# Reading a nanobody interface on a DUF3471 domain

The binder covers a surface where hydrophobic and aromatic side chains on the target's strands meet loops bearing both polar and nonpolar residues. The target is a DUF3471 domain-containing protein from Bacteroidota, possibly one domain of it, and the binder is a 121-residue nanobody.

Target sequence: MQKYAGMYDLGGTPIKIFIKENKTLFAFVPGQPEYELVPVEKDKFSIKVLNGYSLKFEVNADGKVSEVMFVQPNGNFKAKKN

Starting binder: EVQLVESGGGLVQPGGSLRLSCAASGSTSSTYLMAWYRQAPGKGRELVAGIQRSGITNYADSVKGRFTISRDNAKNTLYLQMNSLRPEDTAVYYCAFMKPSPRNPLGIWYWGQGTLVTVSS

Structure prediction before any mutation:
């Protein structure tokens, strides 16, 4: 859970993945509301309000997260962890 | 652009009901999600309920079973039926529409001005 939290960068756009009370992950993209993330499988989360939208985290051999991919109906968007 | 105007807020006793409406105008044909958010004093804005263009709905756990989101696409109107209201539901309720963005993850969001709901004895 904590390994996913942090700041990510998509072409200069900062994206924050953070943990709220009760161990729930959220995503924040500037100008948008906070998005609650729901675990669906290892390293993969769905977005509670947006069916068909998910985040897939890339984990290195050392167990650290290197990037997140937004998987959504209009394409994929990759952000690298800072 | 999308313009959203909420109505239907007011003062109601615990256990009561209210129905919120959101009239939308402008470029609404590409809307992916229509949703209600709320903001209580001293708190951040939180999701209450959403309905996608496909008809799939989602609810915050705190309102599930008590609130019902619905829409009338012909009238470009979004509704929230709120039953069994509790003092904790007191907040400004905002209508929101989201369109997908080809350049950014997730989407572009449009917001109404908000309508106040007060649940109090």
């Amino acid at each position: 859970m904590q390994k996913y939290a942090g700041m990510y960068d998509l072409g200069g756009t900062p994206i924050k993945i953070f943990i709220k009370e009760n161990k729930t992950l959220f995503a924040f993209v500037p100008g948008q509301p906070e998005y609650e993330l729901v675990p669906v499988e290892k390293d993969k989360f769905s977005i509670k309000v947006l069916n068909g939208y998910s985040l897939k985290f890339e984990v290195n051999a050392d167990g650290k997260v290197s990037e997140v991919m937004f998987v959504q109906p209009n394409g994929n968007f990759k952000a690298k962890k800072n | 652009e999308v313009q959203l105007v909420e109505s239907g807020g007011g003062l109601v006793q615990p256990g009561g009901s209210l129905r919120l409406s959101c009239a939308a105008s402008g470029s609404t044909s590409s809307t992916y999600l229509m949703a209600w958010y709320r903001q209580a004093p001293g708190k951040g804005r939180e999701l209450v309920a959403g309905i996608q263009r496909s008809g799939i709905t989602n609810y915050a756990d705190s309102v599930k079973g008590r609130f019902t989101i619905s829409r009338d696409n012909a009238k470009n109107t979004l509704y929230l039926q709120m039953n069994s209201l509790r003092p904790e539901d007191t907040a400004v309720y905002y209508c929101a529409f989201m369109k997908p963005s080809p350049r950014n993850p997730l989407g572009i969001w449009y917001w109404g001005q908000g309508t106040l709901v007060t649940v109090s004895s």

None of these binders has been made or assayed, so every structure and binding effect is a prediction. Numbering runs sequentially along each chain, not by an antibody scheme. Each variant mutates the running best, initially the starting binder, and is compared with it.

## 1. Binder positions 58 and 104

Asparagine 58 to tyrosine, in CDR2, comes with asparagine 104 to serine, in CDR3. Asn58 grazes target Lys48 and Val49, while Asn104 grazes target Thr13, Gln72 and Phe77. Would this variant bind more weakly than the running best, or more strongly?

Result: Probably neither; the predictions are roughly equal. Tyr58 packs against Lys48 and Val49, Ser104 stays peripheral, and binder Gln52 gains a hydrogen bond to Val49's backbone. The added contacts bring no evident advantage, and neither mutation is kept.

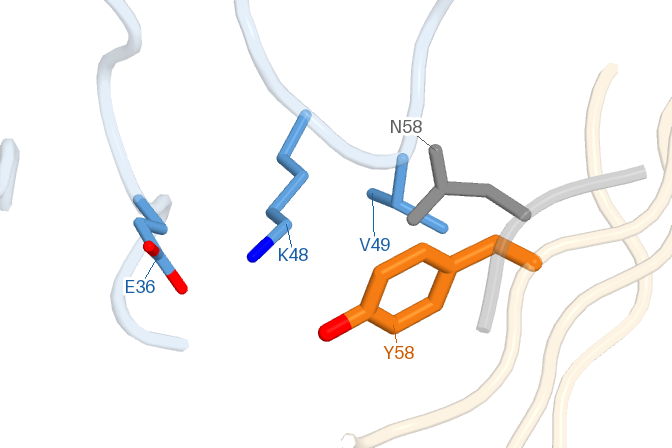
Asparagine 58 to tyrosine near target Glu36, Lys48 and Val49, with the old side chain gray, the new one orange and target residues blue. Throughout, dashed lines are the polar contacts of just the one model drawn; the text goes by what most predictions agree on, which may be fewer bonds.

## 2. Binder positions 33 and 104

Leucine 33 to asparagine, in CDR1, accompanies asparagine 104 to aspartate. Leu33 rests on target Val49 and Leu50, and Asn104 makes only glancing contacts. Is binding lost?

Result: Yes, predicted binding declines sharply. Asn33 holds only Leu50, and Asp104 remains marginal. Binder Tyr32 loses target Leu50, Asn51 and Tyr53, though binder Met98 picks up Tyr53. A polar amide probably suits this greasy patch poorly, but the new charge may also contribute.

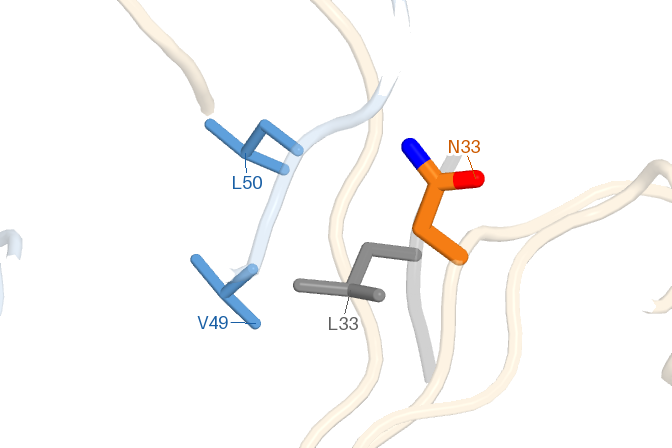
Leucine 33 to asparagine beside target Val49 and Leu50.

## 3. Binder position 56

Isoleucine 56 to serine changes a CDR2 residue lying against target Asn51. Is binding lower or higher afterward?

Result: Neither; it is predicted to be essentially the same. Ser56 only brushes Asn51, suggesting that the isoleucine's packing on this polar residue is worth little. The running best is unchanged.

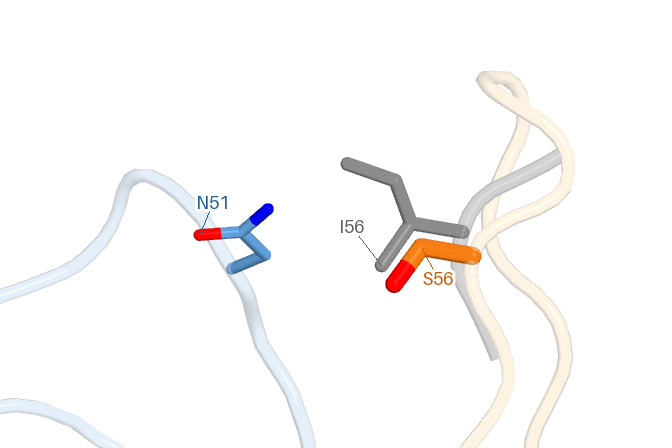
Isoleucine 56 to serine beside target Asn51.

## 4. Binder positions 50 and 105

Glycine 50 to asparagine, in CDR2, joins proline 105 to glutamine, in CDR3. Gly50 has no steady contact. Pro105 nestles against target Leu10, Phe70 and Phe77, and its backbone hydrogen-bonds to Gln32. True or false: this variant would outperform the running best.

Result: False, it is predicted to underperform badly. Asn50 bonds to target Val49's backbone, but Gln105 merely skims Leu10 and Gln72, and binder Leu33 loses Val49 and Leu50. Both hydrophobic patches are disturbed, so either mutation could be responsible.

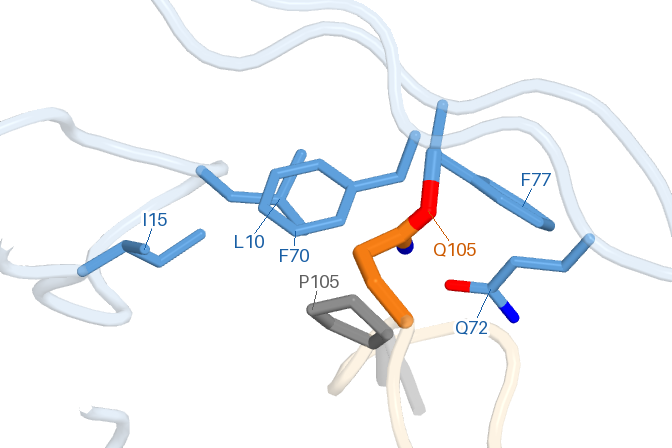
Proline 105 to glutamine among target Leu10, Ile15, Phe70, Gln72 and Phe77.

## 5. Binder positions 56 and 106

Isoleucine 56 to serine, next to target Asn51, returns with leucine 106 to valine. Leu106, in CDR3, contacts target Tyr35, Ile47, Tyr53 and Phe70, with a backbone hydrogen bond to Gln72. How would you characterise the effect on binding?

Result: Favourable: predicted binding improves, and both mutations carry forward. Val106 gives up Ile47 but keeps the rest, Ser56 hydrogen-bonds to Asn51, and binder Trp109 loses its bond to target Gln32. Since Ser56 alone is neutral, valine probably makes the difference, alone or with the serine. Its compact shape may fit the aromatic pocket better.

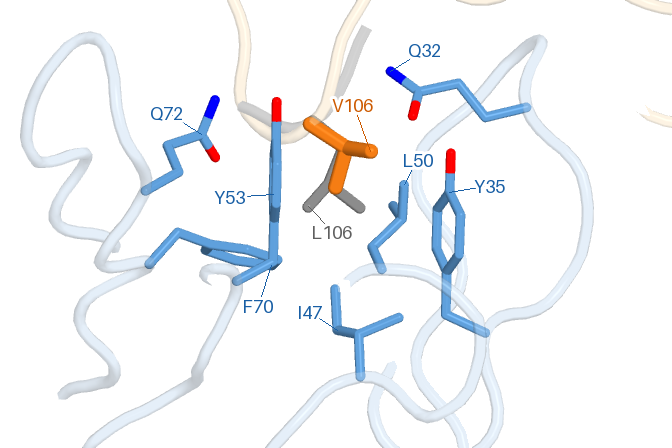
Leucine 106 to valine among target Tyr35, Ile47, Tyr53 and Phe70.

## 6. Binder position 106

Valine 106 to aspartate replaces the side chain enclosed by target Tyr35, Tyr53 and Phe70. Would this variant bind more weakly or more strongly?

Result: Far more weakly, by prediction. The model finds no reliable binding arrangement, so new contacts cannot be read. Burying a carboxylate among aromatic rings would mean shedding water with little compensation, a likely cause.

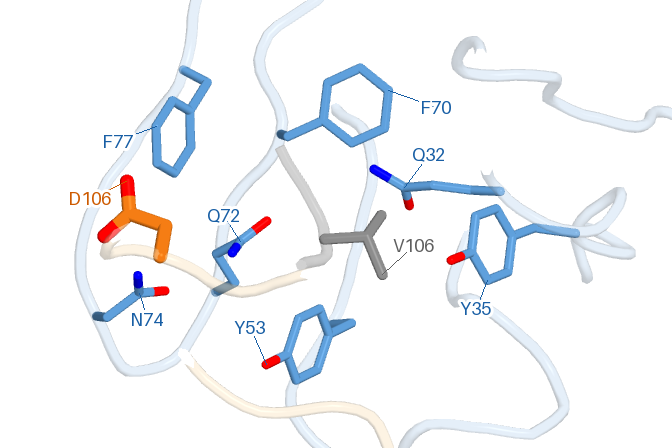
Valine 106 to aspartate, laid onto the earlier design's pose near target Tyr35, Tyr53 and Phe70.

## 7. Binder position 104

Asparagine 104 to isoleucine alters a residue just within reach of target Thr13, Gln72 and Phe77. Is binding lost?

Result: No, the model predicts a gain, and Ile104 joins the running best. It touches target Gln32, Gln72 and Phe77 only lightly, so contacts do not explain the improvement. Its branched side chain might steady the loop.

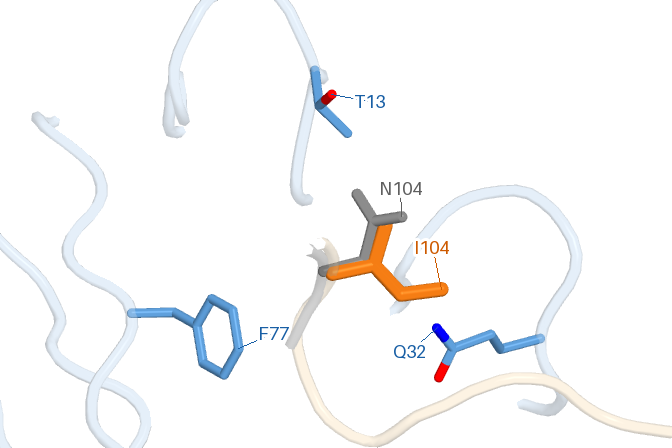
Asparagine 104 to isoleucine near target Thr13, Gln32 and Phe77.

## 8. Binder position 105

Proline 105 to phenylalanine replaces a ring that now sits against target Leu10, Val29, Phe70 and Phe77. Is binding lower or higher?

Result: Much lower, in the model. Phe105 keeps Val29, Phe70 and the backbone bond to Gln32, but trades Leu10 and Phe77 for Ile15, Ala27 and Tyr35. Binder Val106 loses Phe70, and hydrogen bonds shift elsewhere. Hydrophobicity alone seems insufficient: proline's size and backbone constraint probably matter.

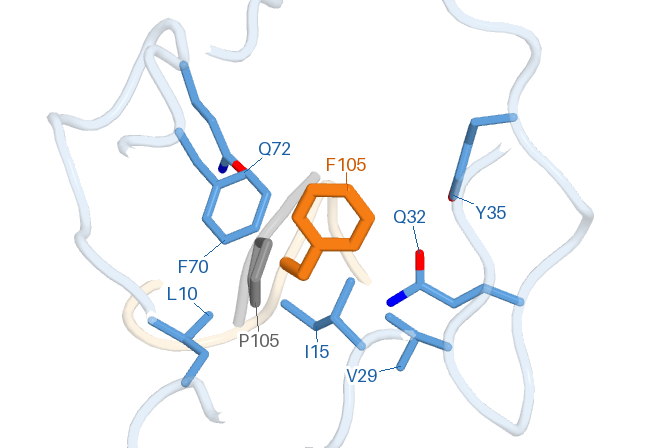
Proline 105 to phenylalanine among target Leu10, Ile15, Val29, Tyr35 and Phe70.

## 9. Binder positions 104 and 107

Isoleucine 104 to methionine comes with glycine 107 to alanine, both in CDR3. Ile104 skims target Gln32, Gln72 and Phe77, and Gly107's backbone bonds to Gln32. True or false: this variant would outperform the running best.

Result: False, it is expected to underperform. The contacts persist and offer no explanation. Losing isoleucine's branching or glycine's backbone freedom could unsettle the loop, but the effects cannot be separated.

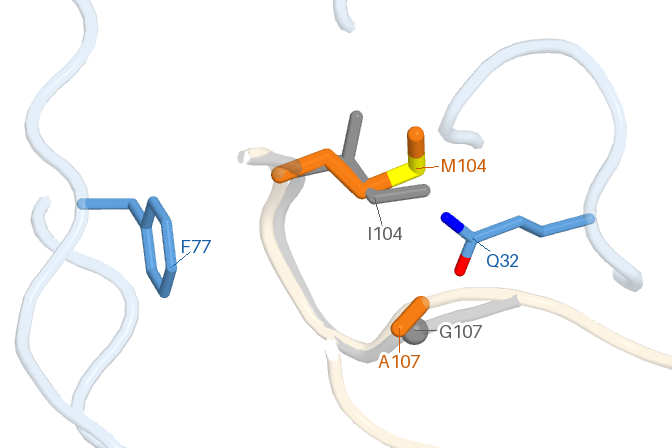
Isoleucine 104 to methionine and glycine 107 to alanine near target Gln32 and Phe77.

## 10. Binder position 101

Serine 101 to glycine removes the side chain of a CDR3 residue whose backbone hydrogen-bonds to target Asn74. What is the effect on binding?

Result: Unfavourable: predicted binding suffers. The bond survives, so the cause may lie in glycine's flexibility, which makes a loop costlier to order.

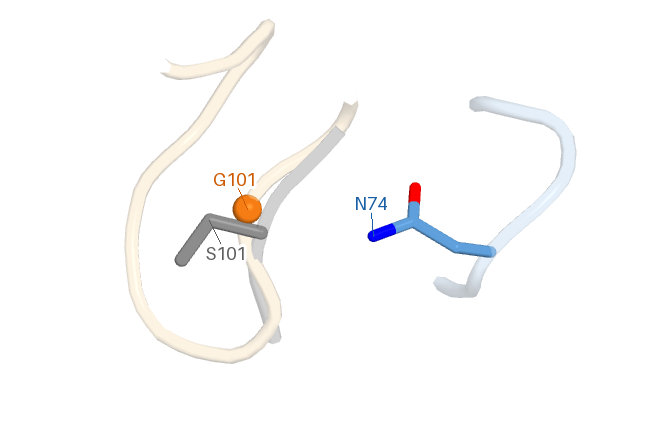
Serine 101 to glycine beside target Asn74.

## 11. Binder positions 100 and 106

Proline 100 to serine accompanies valine 106 to isoleucine, both in CDR3. Pro100 lightly touches target Tyr53 and Asn74, while Val106 occupies the aromatic pocket. Would this variant bind more weakly or more strongly?

Result: More weakly, the model suggests. Ser100 grazes only Tyr53. Ile106 keeps valine's contacts and reaches target Ile47, as leucine does. Extra bulk in the pocket, a loop loosened without proline, or both could account for the decline.

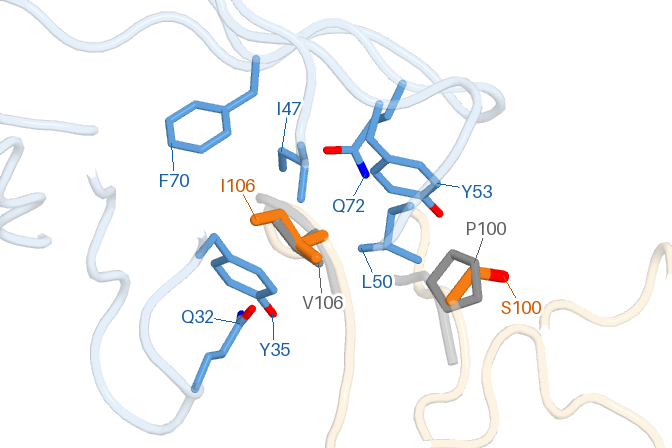
Valine 106 to isoleucine and proline 100 to serine, with target Tyr35, Ile47, Tyr53 and Phe70.

## 12. Binder position 109

Tryptophan 109 to methionine changes a CDR3 residue that lies across target Gln32, Pro33 and Tyr35 and hydrogen-bonds to Tyr35. Is binding lost?

Result: Yes, computed binding declines. Met109 keeps Gln32 and Pro33 but loses Tyr35. Elsewhere, binder Tyr32 and Val106 lose some packing while Ile104 and Pro105 gain some. Methionine lacks tryptophan's broad face and ring NH, which probably explains the cost.

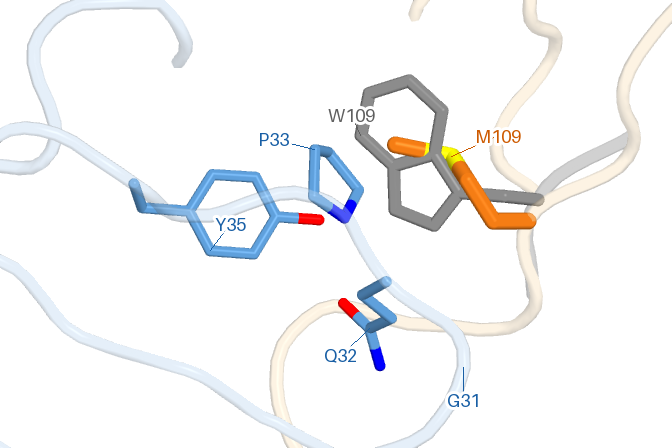
Tryptophan 109 to methionine beside target Gly31, Gln32, Pro33 and Tyr35.

## 13. Binder positions 33 and 105

Leucine 33 to methionine joins proline 105 to arginine. Leu33 covers target Val49 and Leu50, and Pro105 meets target Leu10, Val29, Phe70 and Phe77. Is binding lower or higher?

Result: Far lower, as modelled. Met33 preserves leucine's contacts, while Arg105 loses Val29. Binder Asn58 leaves target Val49, and binder Val106 gains a backbone bond to target Gln32. A long, charged residue in proline's hydrophobic site is the likelier culprit, though it is not tested alone.

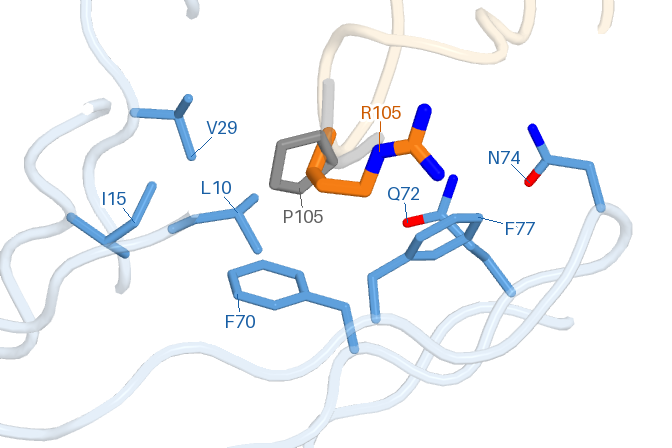
Proline 105 to arginine among target Leu10, Val29, Phe70 and Phe77.

## 14. Binder position 101

Serine 101 to threonine adds a methyl group where the binder's backbone bonds to target Asn74. True or false: this variant would outperform the running best.

Result: False, the two are predicted to tie, and serine stays. Thr101 retains the bond. Given glycine's poorer showing, a small side chain may help by shaping the loop.

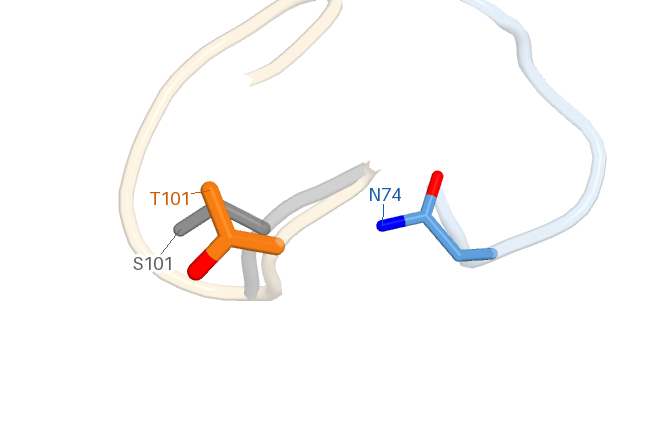
Serine 101 to threonine beside target Asn74.

## 15. Binder position 103

Arginine 103 to serine shortens a CDR3 residue in slight contact with target Phe77. How would you characterise the effect?

Result: Neutral: predicted binding is about the same, and the mutation is not kept. Ser103 also just reaches Phe77, and a salt bridge appears between binder Asp61 and target Lys48. The arginine seems to contribute little.

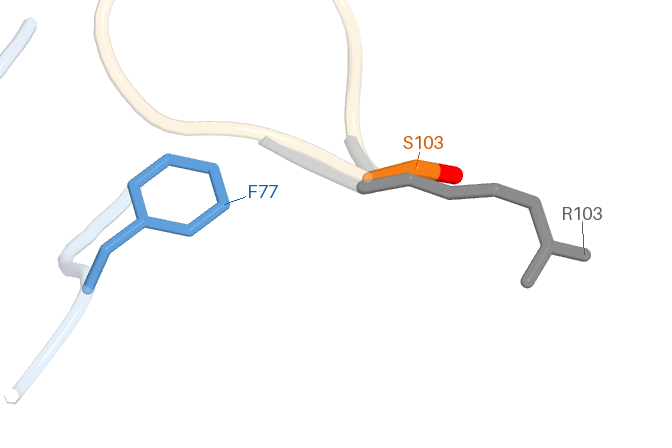
Arginine 103 to serine near target Phe77.

## 16. Binder positions 33 and 101

Leucine 33 to methionine now pairs with serine 101 to glycine. Leu33 lies on target Val49 and Leu50, and Ser101's backbone bonds to target Asn74. Would this variant bind more weakly or more strongly?

Result: More weakly, most likely, going by the model. Both positions keep their contacts. Gly101 is unfavourable alone and could explain the decline, and methionine shows no sign of rescuing it.

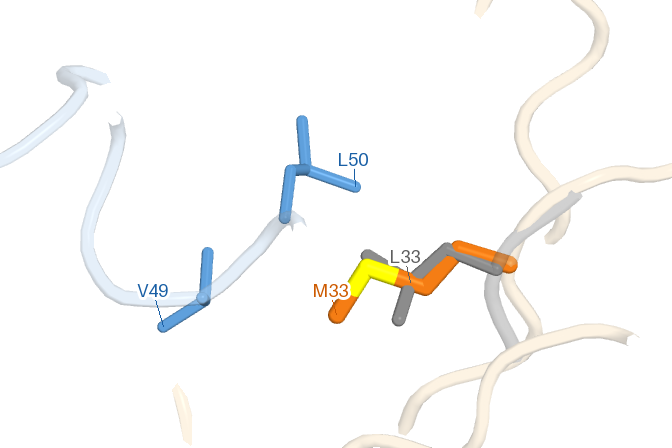
Leucine 33 to methionine beside target Val49 and Leu50.

## 17. Binder positions 32 and 33

Tyrosine 32 to valine accompanies leucine 33 to tyrosine, both in CDR1. Tyr32 contacts target Leu50, Tyr53 and Pro73 and bonds to Asn51's backbone, while Leu33 covers target Val49 and Leu50. Is binding lost?

Result: No, predicted binding rises, and both mutations carry forward. Val32 only grazes Tyr53, Tyr33 covers Val49 and Leu50, and binder Gln52 bonds to Val49's backbone. Binder Leu47, Ser56 and Asn58 lose interactions with target Val49, Asn51 and Lys48, respectively. The contacts hardly explain the gain. Moving the ring along one position may improve the fit, but neither mutation is isolated.

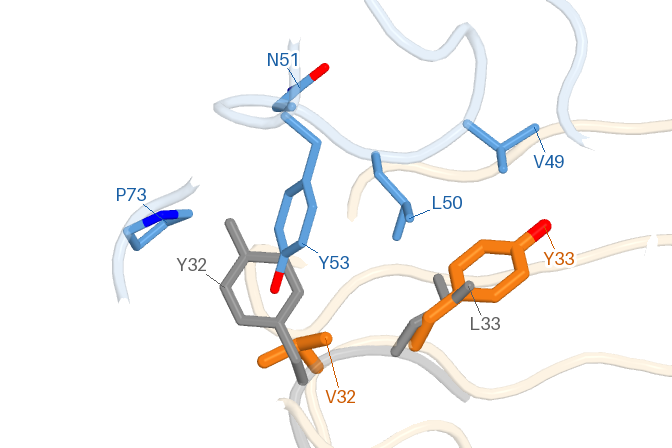
Tyrosine 32 to valine and leucine 33 to tyrosine near target Val49, Leu50, Asn51, Tyr53 and Pro73.

## 18. Binder positions 100 and 105

Proline 100 to tyrosine comes with proline 105 to asparagine. Pro100 now rests on target Asn74, and Pro105 on target Leu10, Val29, Phe70 and Phe77. Is binding lower or higher?

Result: Much lower by prediction, with no trustworthy placement of the binder. Removing both prolines may loosen CDR3, and asparagine is a poor chemical match for the hydrophobic site. Their separate effects are unknown.

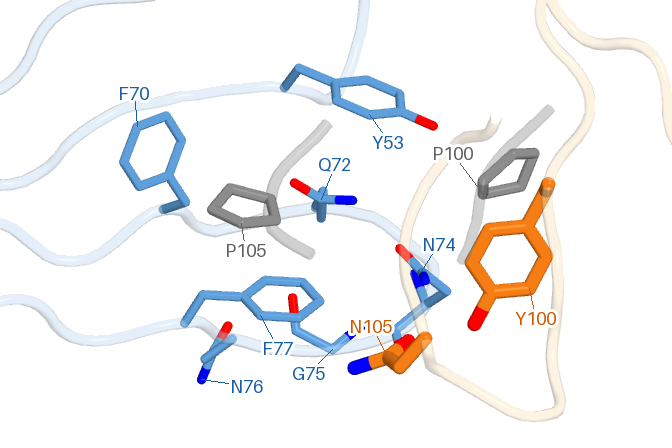
Proline 105 to asparagine and proline 100 to tyrosine, laid onto the earlier design's pose near target Tyr53, Phe70, Asn74 and Phe77.

## What this target wants

The best design overall is variant 17, carrying Val32, Tyr33, Ser56, Ile104 and Val106. Its interface is confidently modelled, and it is predicted to bind far better than the starting binder.

Final binder: EVQLVESGGGLVQPGGSLRLSCAASGSTSSTVYMAWYRQAPGKGRELVAGIQRSGSTNYADSVKGRFTISRDNAKNTLYLQMNSLRPEDTAVYYCAFMKPSPRIPVGIWYWGQGTLVTVSS

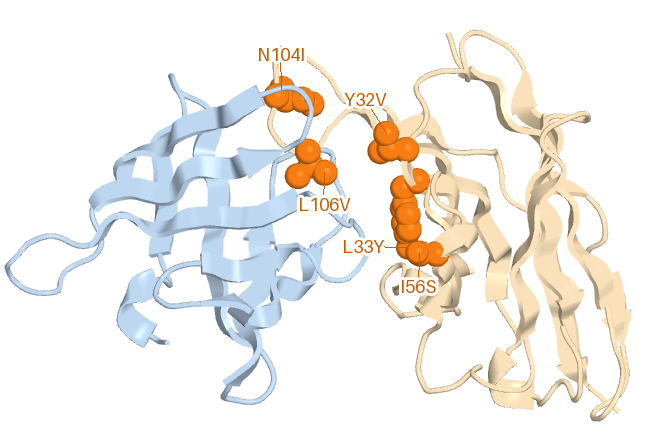
The final complex, with the target pale blue, the binder pale orange and side chains that differ from the start as orange spheres.

The predictions favour a CDR3 that fits closely against the target's hydrophobic strands. Binder Pro105 meets target Leu10, Val29, Phe70 and Phe77, and every variant replacing it fares far worse. Position 106 suits a compact nonpolar residue, best of all valine among those tried, between target Tyr35, Tyr53 and Phe70. Binder Trp109 supplies a broad ring and a hydrogen bond to target Tyr35.

The backbone at binder positions 101, 105, 106 and 107 bonds to target Asn74, Gln72 and Gln32. The predictions favour serine or threonine at 101 and isoleucine at 104, and, less certainly, keeping Pro100 and Gly107.

The target's Val49 and Leu50 appear to want nonpolar or aromatic cover, best supplied by binder Tyr33 paired with Val32, with Gln52 bonding to the nearby target backbone. Binder framework residues Tyr37 and Trp111 cover target Pro33, though neither is varied here. Binder positions 56, 58 and 103 seem tolerant.

The predictions argue against charge at 106, bulky or polar replacements at 105, glycine at 101 and, tentatively, asparagine at 33. They reward fit and loop shape more consistently than added contacts.